Scientist: How does an antibody grip a helical surface where acidic and basic side chains sit side by side, so that a charge attracted to one neighbour may be repelled by the next? Our target is a four-helix bundle copper-binding protein from Bacteroidota.

The target sequence is: MDYIKKCIEACYDCAAECENCATESLFEEQSKMLTKCILLTRECSVICTATARILSIGADNFQMLCKACENLCELCAEECGKHADMQHCKKCFEACRNAAESCRKIIIEDNL

The starting Fv is: VH: EVQLVESGGGLVQPGGSLRLSCAASGFSISDYFIHWVRQAPGKGLEWVGWIRAGHDWTDYADSVKGRFTISADTSKNTAYLQMNSLRAEDTAVYYCARDDHALAYWGQGTLVTVSS VL: DIQMTQSPSSLSASVGDRVTITCRASQDIRYRLAWYQQKPGKAPKLLIYSADDLQSGVPSRFSGSGSGTDFTLTISSLQPEDFATYYCQQNYDTPYTFGQGTKVEIK

Predicted complex (target, then binder):
Amino acid sequence: MDYIKKCIEACYDCAAECENCATESLFEEQSKMLTKCILLTRECSVICTATARILSIGADNFQMLCKACENLCELCAEECGKHADMQHCKKCFEACRNAAESCRKIIIEDNL
Amino acid sequence: EVQLVESGGGLVQPGGSLRLSCAASGFSISDYFIHWVRQAPGKGLEWVGWIRAGHDWTDYADSVKGRFTISADTSKNTAYLQMNSLRAEDTAVYYCARDDHALAYWGQGTLVTVSS
Amino acid sequence: DIQMTQSPSSLSASVGDRVTITCRASQDIRYRLAWYQQKPGKAPKLLIYSADDLQSGVPSRFSGSGSGTDFTLTISSLQPEDFATYYCQQNYDTPYTFGQGTKVEIK
């Protein structure tokens, strides 16, 4: 029963993939069509990093952050999925999906 | 109660086409990824593809990419698998399943036989 | 594509035995691993998700472990209803590939 540890790992992994995706997207020949992806991956990196840190502290005040992280990761995954022909976008999509699912698991388990 | 029911399987000749349906009840497919998984007679499971019905995201296994198309009609709460340019190796039982951390809910499957 | 290799391909066991099935991924898939049970003529049934989370309604004699590339399904005391074929599946990256299956037979 280590869903908190799994969420921490998923969020750090997602933050890393989002930073890589934002950077790689800037070097694409058609980087302007990736503007929304770049913005969302940067936002997602921030929220995932904050979420992983709060969960690692073990404090009681994590629900609002996990919900925000879930929502932003879903938005990021949606946008990255449109560009999944590019490897960095596909990796980001999978990482964001994993982080969102992990955050949802925490929210569901806490409500029980 | 969450339920998925596949239909549309049958006998088809190589090069032919067939459309499978996955009728869902007890939940809205627009909120979930719906997967297609197939199993050839006496063989293991093979992931075919998925759709996030509310967003029309799809992805496919390489073995079917370009020949199969997954779609959904959210007003009918049904996902579809359009299979074109069918080959003998596409002979299998086709399942649809709902994604919830993994494939927790499966239909009963529908048999597709591709034979002369 | 991520290759999933199960071991063994089949095994024979008696009721009450401890059974262990392994699954190896060709690359790091974190905890994104599920286990399924399938009986002849039936759809697969989810047992374990996220490597070690037990699906609702699945008996506690089933457990999963592992992360990264090496994963294990354990049945602590085999029951008559556990004779089936078992599959692992990764859902880390598409295509979400399955292992080839492990058939558990009565000795």

Colleague: Every structure and effect here is computed rather than measured. Numbering runs sequentially along each chain, and VH or VL marks the binder's residues. Each mutant is compared with the parent sequence, the best design so far, which only an improvement replaces.

Scientist: Would you expect VL D53T to loosen the binder's hold?

Colleague: Yes, the predicted hold loosens greatly. This CDR-L2 aspartate forms salt bridges with target K6 and K105, which neutral threonine cannot do. That may be the cause, though the mutant cannot be placed reliably.

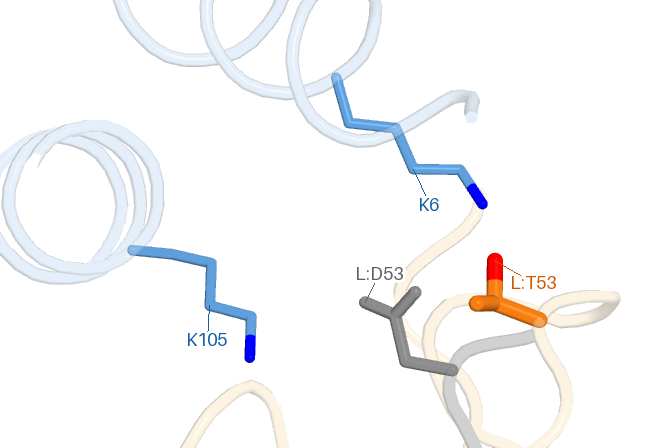
VL D53T beside target K6 and K105, with the old side chain gray, the new one orange and target residues blue. Here and below, any dashes link polar atoms that lie close in one sampled model; the text goes by what most predictions agree on, which may be fewer bonds.

Scientist: As we decide what to keep, should VL Y96G bind worse than the parent sequence?

Colleague: Yes, far worse in the prediction. The CDR-L3 tyrosine hydrogen-bonds to target E94. Glycine has no side chain to reach it and may make the loop floppier, but the resulting pose is uncertain.

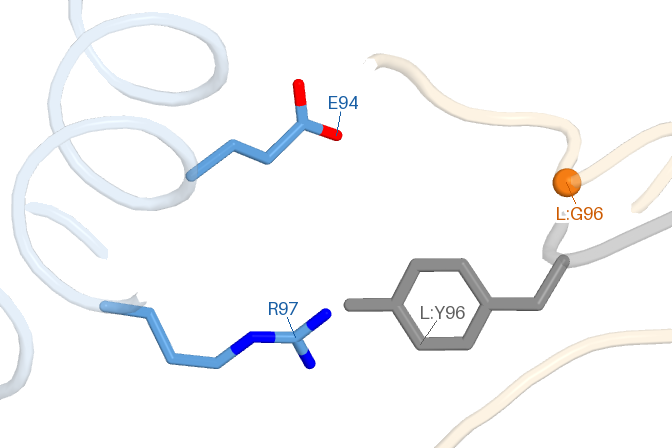
VL Y96G beside target E94 and R97.

Scientist: Should I prioritize VH D99A?

Colleague: No, predicted binding falls sharply. The CDR-H3 aspartate pairs with target R97 while lying near target E101. No trustworthy pose emerges with alanine; I infer that losing the attraction outweighs relieving the repulsion.

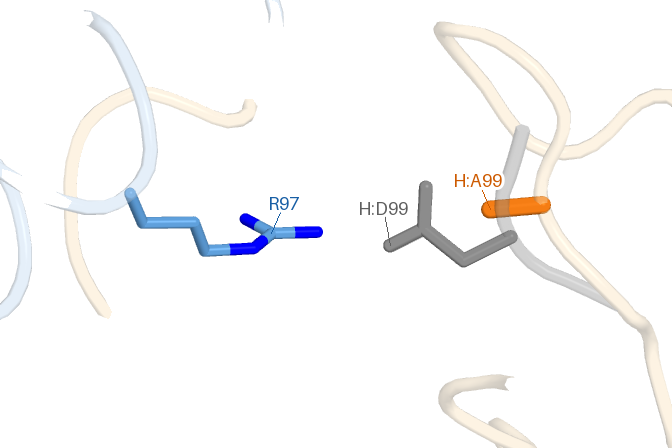
VH D99A, laid onto the earlier pose, beside target R97.

Scientist: Does VL R32Q make this a better binder?

Colleague: No, it is predicted to be worse. This CDR-L1 arginine, although near target R97, forms a salt bridge with target E101 and lies against target N98, hydrogen-bonding to it. Glutamine holds no lasting contact, the binder shifts, and VL T94 loses its hydrogen bond to target K90.

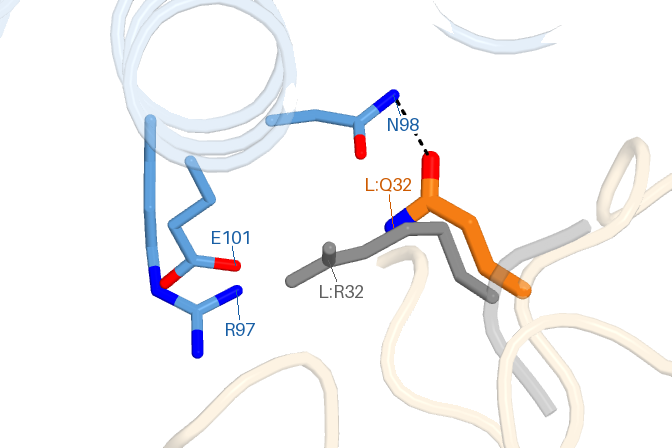
VL R32Q beside target R97, N98 and E101.

Scientist: Is binding diminished in VH S28T/VL D93E?

Colleague: No, predicted binding is enhanced, and this becomes the parent sequence. VH position 28, in CDR-H1, makes no stable contact either way. In CDR-L3, the longer glutamate switches its salt bridge from target K90 to K91 and escapes the nearby charge of target E94. VH W57 also gains a hydrogen bond to the backbone of target G81. Reduced repulsion is plausible, but neither substitution is tested alone.

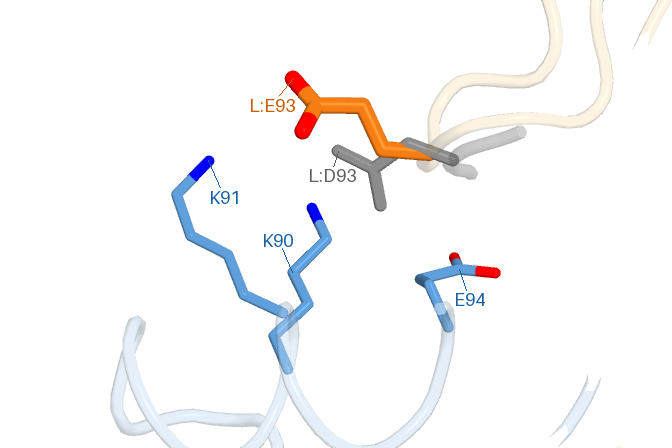
VL D93E beside target K90, K91 and E94.

Scientist: Would you expect VH H101Y/VL Y31G to loosen the hold?

Colleague: Yes, the modelled hold is far looser. In the parent sequence, the CDR-H3 histidine rests against target E101, and the CDR-L1 tyrosine against target K6 and E9. The mutant has no dependable pose, and either the larger ring or the missing one could be responsible.

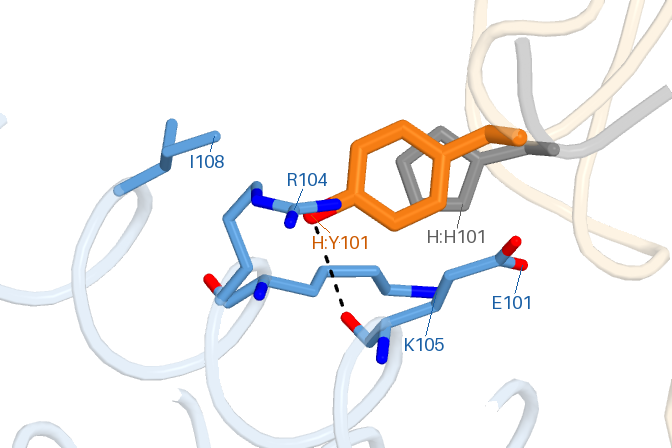
VH H101Y beside target E101, R104, K105 and I108.

Scientist: Should VL S50A bind worse than the parent sequence?

Colleague: No, it is expected to bind about the same, so serine stays. This CDR-L2 position has a backbone hydrogen bond with target K6. Alanine preserves it and adds some packing there, suggesting the hydroxyl is dispensable.

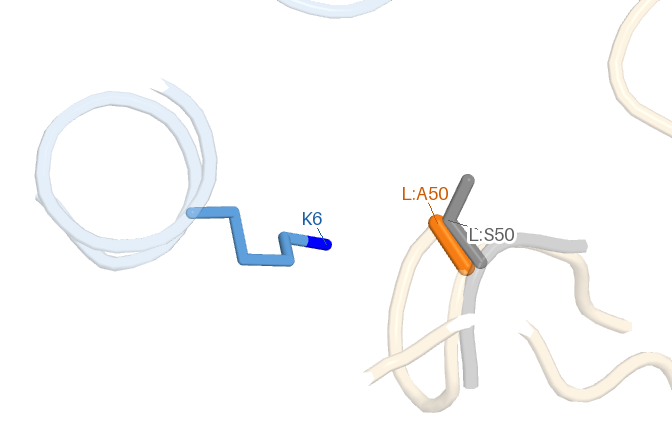
VL S50A beside target K6.

Scientist: Should VL R32E/T94P be a priority to make?

Colleague: No, computed binding drops steeply, and the binder sits differently. The arginine's contacts with target N98 and E101 disappear, and glutamate lands near the like-charged target E79. In CDR-L3, threonine's hydrogen bonds with target K90 and E94 give way to proline resting on target E78. Charge reversal and proline's inability to donate hydrogen bonds may both contribute.

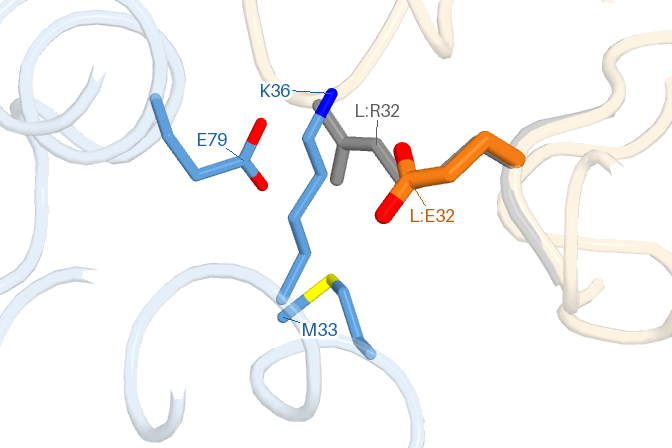
VL R32E near target M33, K36 and E79, with the old binder laid onto the new pose.

Scientist: Does VL R32E/N91D improve the binder?

Colleague: No, it is predicted to worsen it, again in a different pose. Glutamate leaves the arginine's partners to lie against target K36, near target E79. The CDR-L3 asparagine only grazes target E94 and R97, whereas aspartate makes a backbone hydrogen bond with target K82. Two added acids may suit the original patch around target E94 and E101 poorly.

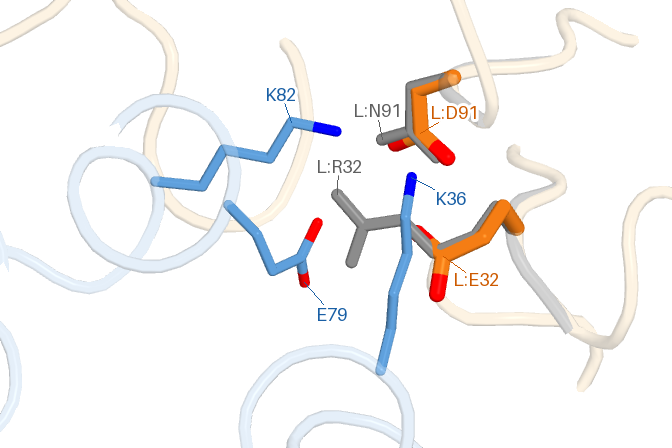
VL R32E/N91D near target K36, E79 and K82, with the old binder laid onto the new pose.

Scientist: Is binding diminished in VL E93Q/Y96R?

Colleague: Yes, greatly, by the prediction. Glutamine gives up the salt bridge to target K91 and leans on target E94. The tyrosine hydrogen-bonds to both target E94 and R97, while arginine pairs with the first but brings positive charge near the second. A neutral hydroxyl may serve those opposite charges better, though the two substitutions' effects cannot be separated.

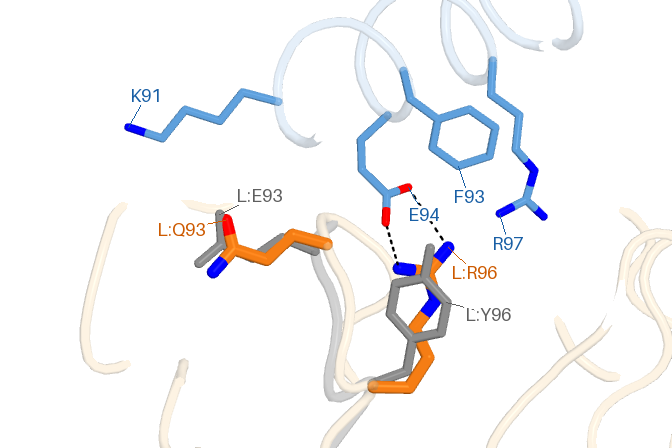
VL E93Q/Y96R beside target K91, F93, E94 and R97.

Scientist: Would VL R32N/Y92F loosen the hold?

Colleague: Yes, it is expected to loosen. Short, neutral asparagine merely brushes target N98, losing the hydrogen bond there and the salt bridge to target E101. Either ring at VL 92, in CDR-L3, hardly reaches target E94, so I suspect the lost arginine contacts.

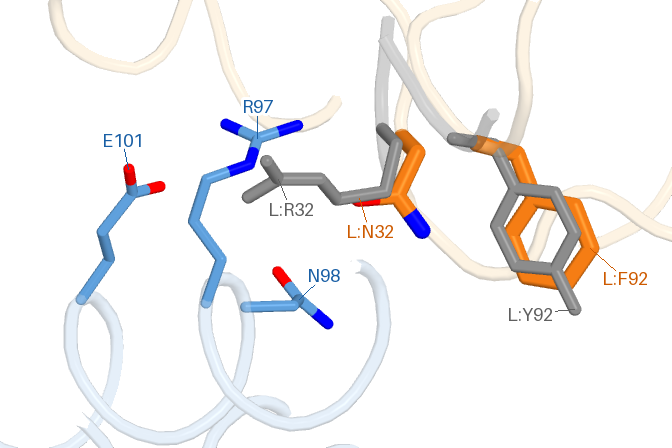
VL R32N/Y92F beside target R97, N98 and E101.

Scientist: For our shortlist, should VH H55N bind worse than the parent sequence?

Colleague: No, about the same in the prediction, and histidine stays. Asparagine keeps this CDR-H2 position's hydrogen bond to target E78 without the ring's packing, which apparently adds little.

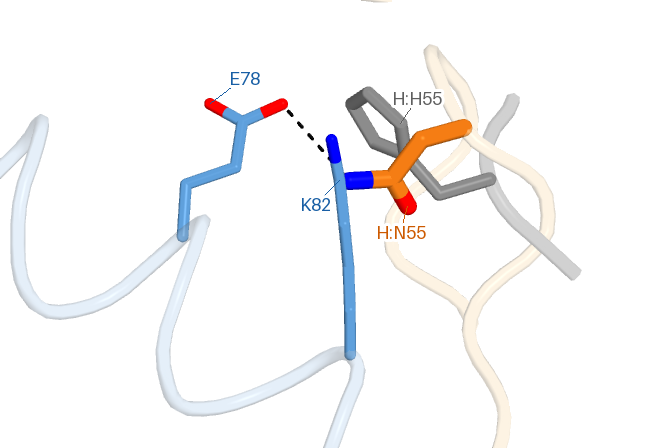
VH H55N beside target E78 and K82.

Scientist: Should I prioritize VL R30I/T94L?

Colleague: No, predicted binding falls. In CDR-L1, a salt bridge to target D13 gives way to isoleucine packing against target E9. Leucine touches target K90 and E94 without threonine's hydrogen bonds. VH W57 also loses its bond to target G81, though VL Y31 gains one to the backbone of target K6. Nonpolar contact seems a poor exchange for these polar pairings.

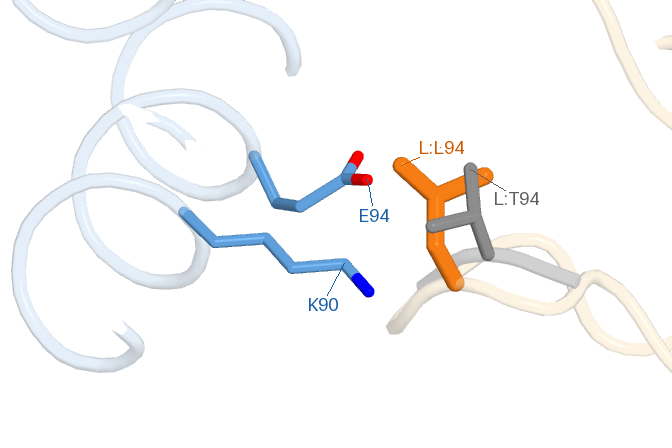
VL T94L beside target K90 and E94.

Scientist: Does VH H101F make this a better binder?

Colleague: Yes, it is predicted to, and it joins the parent sequence. Histidine contacts only target E101, whereas phenylalanine spreads across target E101, R104, K105 and I108. The isoleucine and the carbon stems of those charged side chains probably offer a nonpolar shelf for the ring. The gain comes despite VL D52 nearing target D2 and VH W57 leaving target A84.

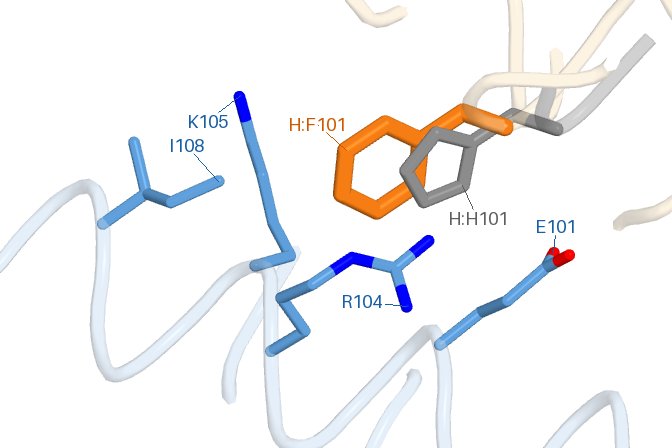
VH H101F beside target E101, R104, K105 and I108.

Scientist: Is binding diminished in VL Y31F/R32E?

Colleague: Yes, computed binding is diminished. Phenylalanine lies against target K6 just as tyrosine does. Glutamate still touches target N98 but loses the hydrogen bond, and faces target E101 with a like charge in place of a salt bridge. That reversal looks the likelier cause.

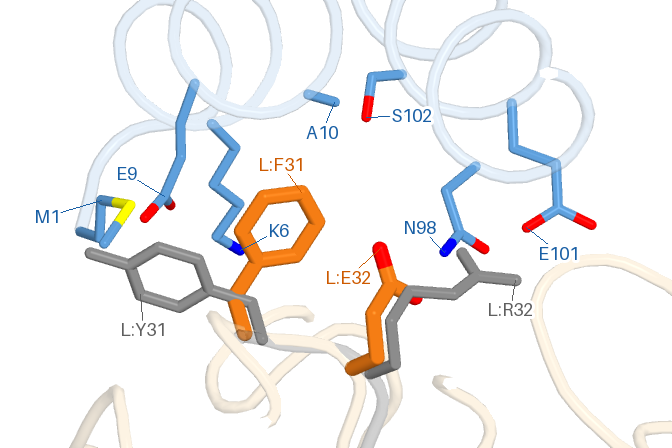
VL Y31F/R32E beside target residues including K6, E9, N98 and E101.

Scientist: Would you expect VH F101S/VL Y49N to loosen the hold?

Colleague: Yes, the predicted hold loosens. Serine contacts and hydrogen-bonds to target E101 but no longer covers target R104, K105 and I108. Replacing the framework tyrosine with asparagine also removes a hydrogen bond to target K105. Both new side chains seem too short for the old contacts.

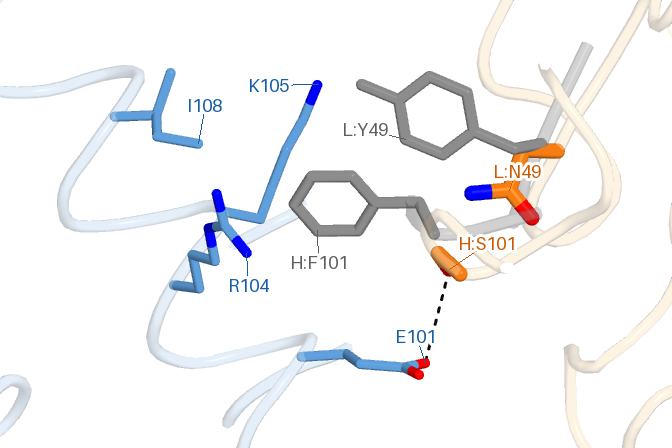
VH F101S/VL Y49N beside target E101, R104, K105 and I108.

Scientist: Should VL R32L/D52N bind worse than the parent sequence?

Colleague: No, it is predicted to bind about equally, so the parent sequence stands. Leucine still packs against target N98, shedding the arginine's polar bonds along with its repulsion from target R97. In CDR-L2, asparagine trades the salt bridge with target K6 for a hydrogen bond, adds another to the backbone of target M1, and removes the like charge near target D2. VL Y31 gains hydrogen bonds to target N98 and the K6 backbone. Gains and losses may cancel.

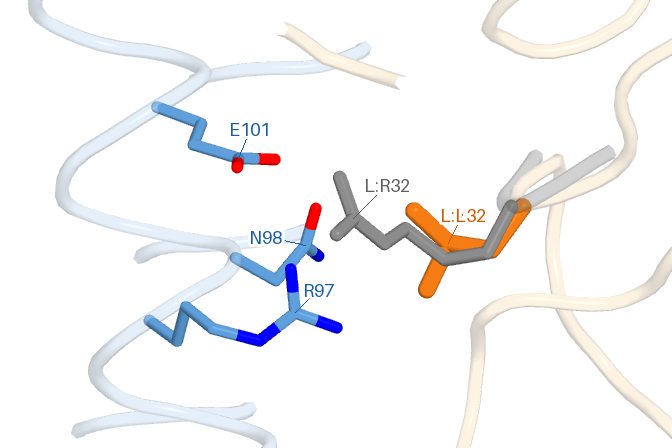
VL R32L beside target R97, N98 and E101.

Scientist: Which design comes out best overall?

Colleague: The one carrying VH S28T/H101F and VL D93E, which is predicted to bind far better than the start, with a confidently modelled interface.

Its sequence is: VH: EVQLVESGGGLVQPGGSLRLSCAASGFTISDYFIHWVRQAPGKGLEWVGWIRAGHDWTDYADSVKGRFTISADTSKNTAYLQMNSLRAEDTAVYYCARDDFALAYWGQGTLVTVSS VL: DIQMTQSPSSLSASVGDRVTITCRASQDIRYRLAWYQQKPGKAPKLLIYSADDLQSGVPSRFSGSGSGTDFTLTISSLQPEDFATYYCQQNYETPYTFGQGTKVEIK

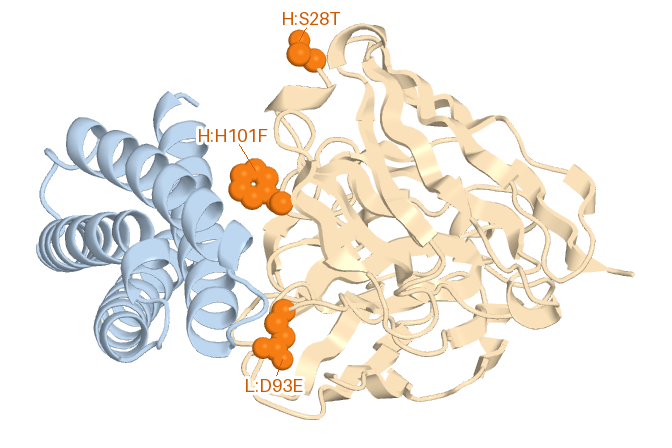
The final complex, with the target pale blue, the binder pale orange and side chains that differ from the start as orange spheres.

Scientist: So what does this target want from a binder?

Colleague: The predictions favor aromatic packing alongside well-matched polar groups. VH F101 covers the patch from target E101 to I108, while VH F33, W50 and W57, never varied here, gather around target F93. Aspartate is favored at VL 53, facing target K6, and at VH 99, although the latter's salt bridge is absent from the final model. Tyrosine at VL 96 suits target E94 and R97 together. From paired substitutions only, the predictions also favor VL R30, E93 and T94.

VL 32 does best with arginine, though leucine alongside VL D52N matches it. VL 50 tolerates alanine, and VH 55 asparagine. The predictions argue against glutamate or amides at VL 32, shrinking the contacting aromatics at VL 31, 49 and 96 or VH 101, and adding a charge without checking all its neighbours.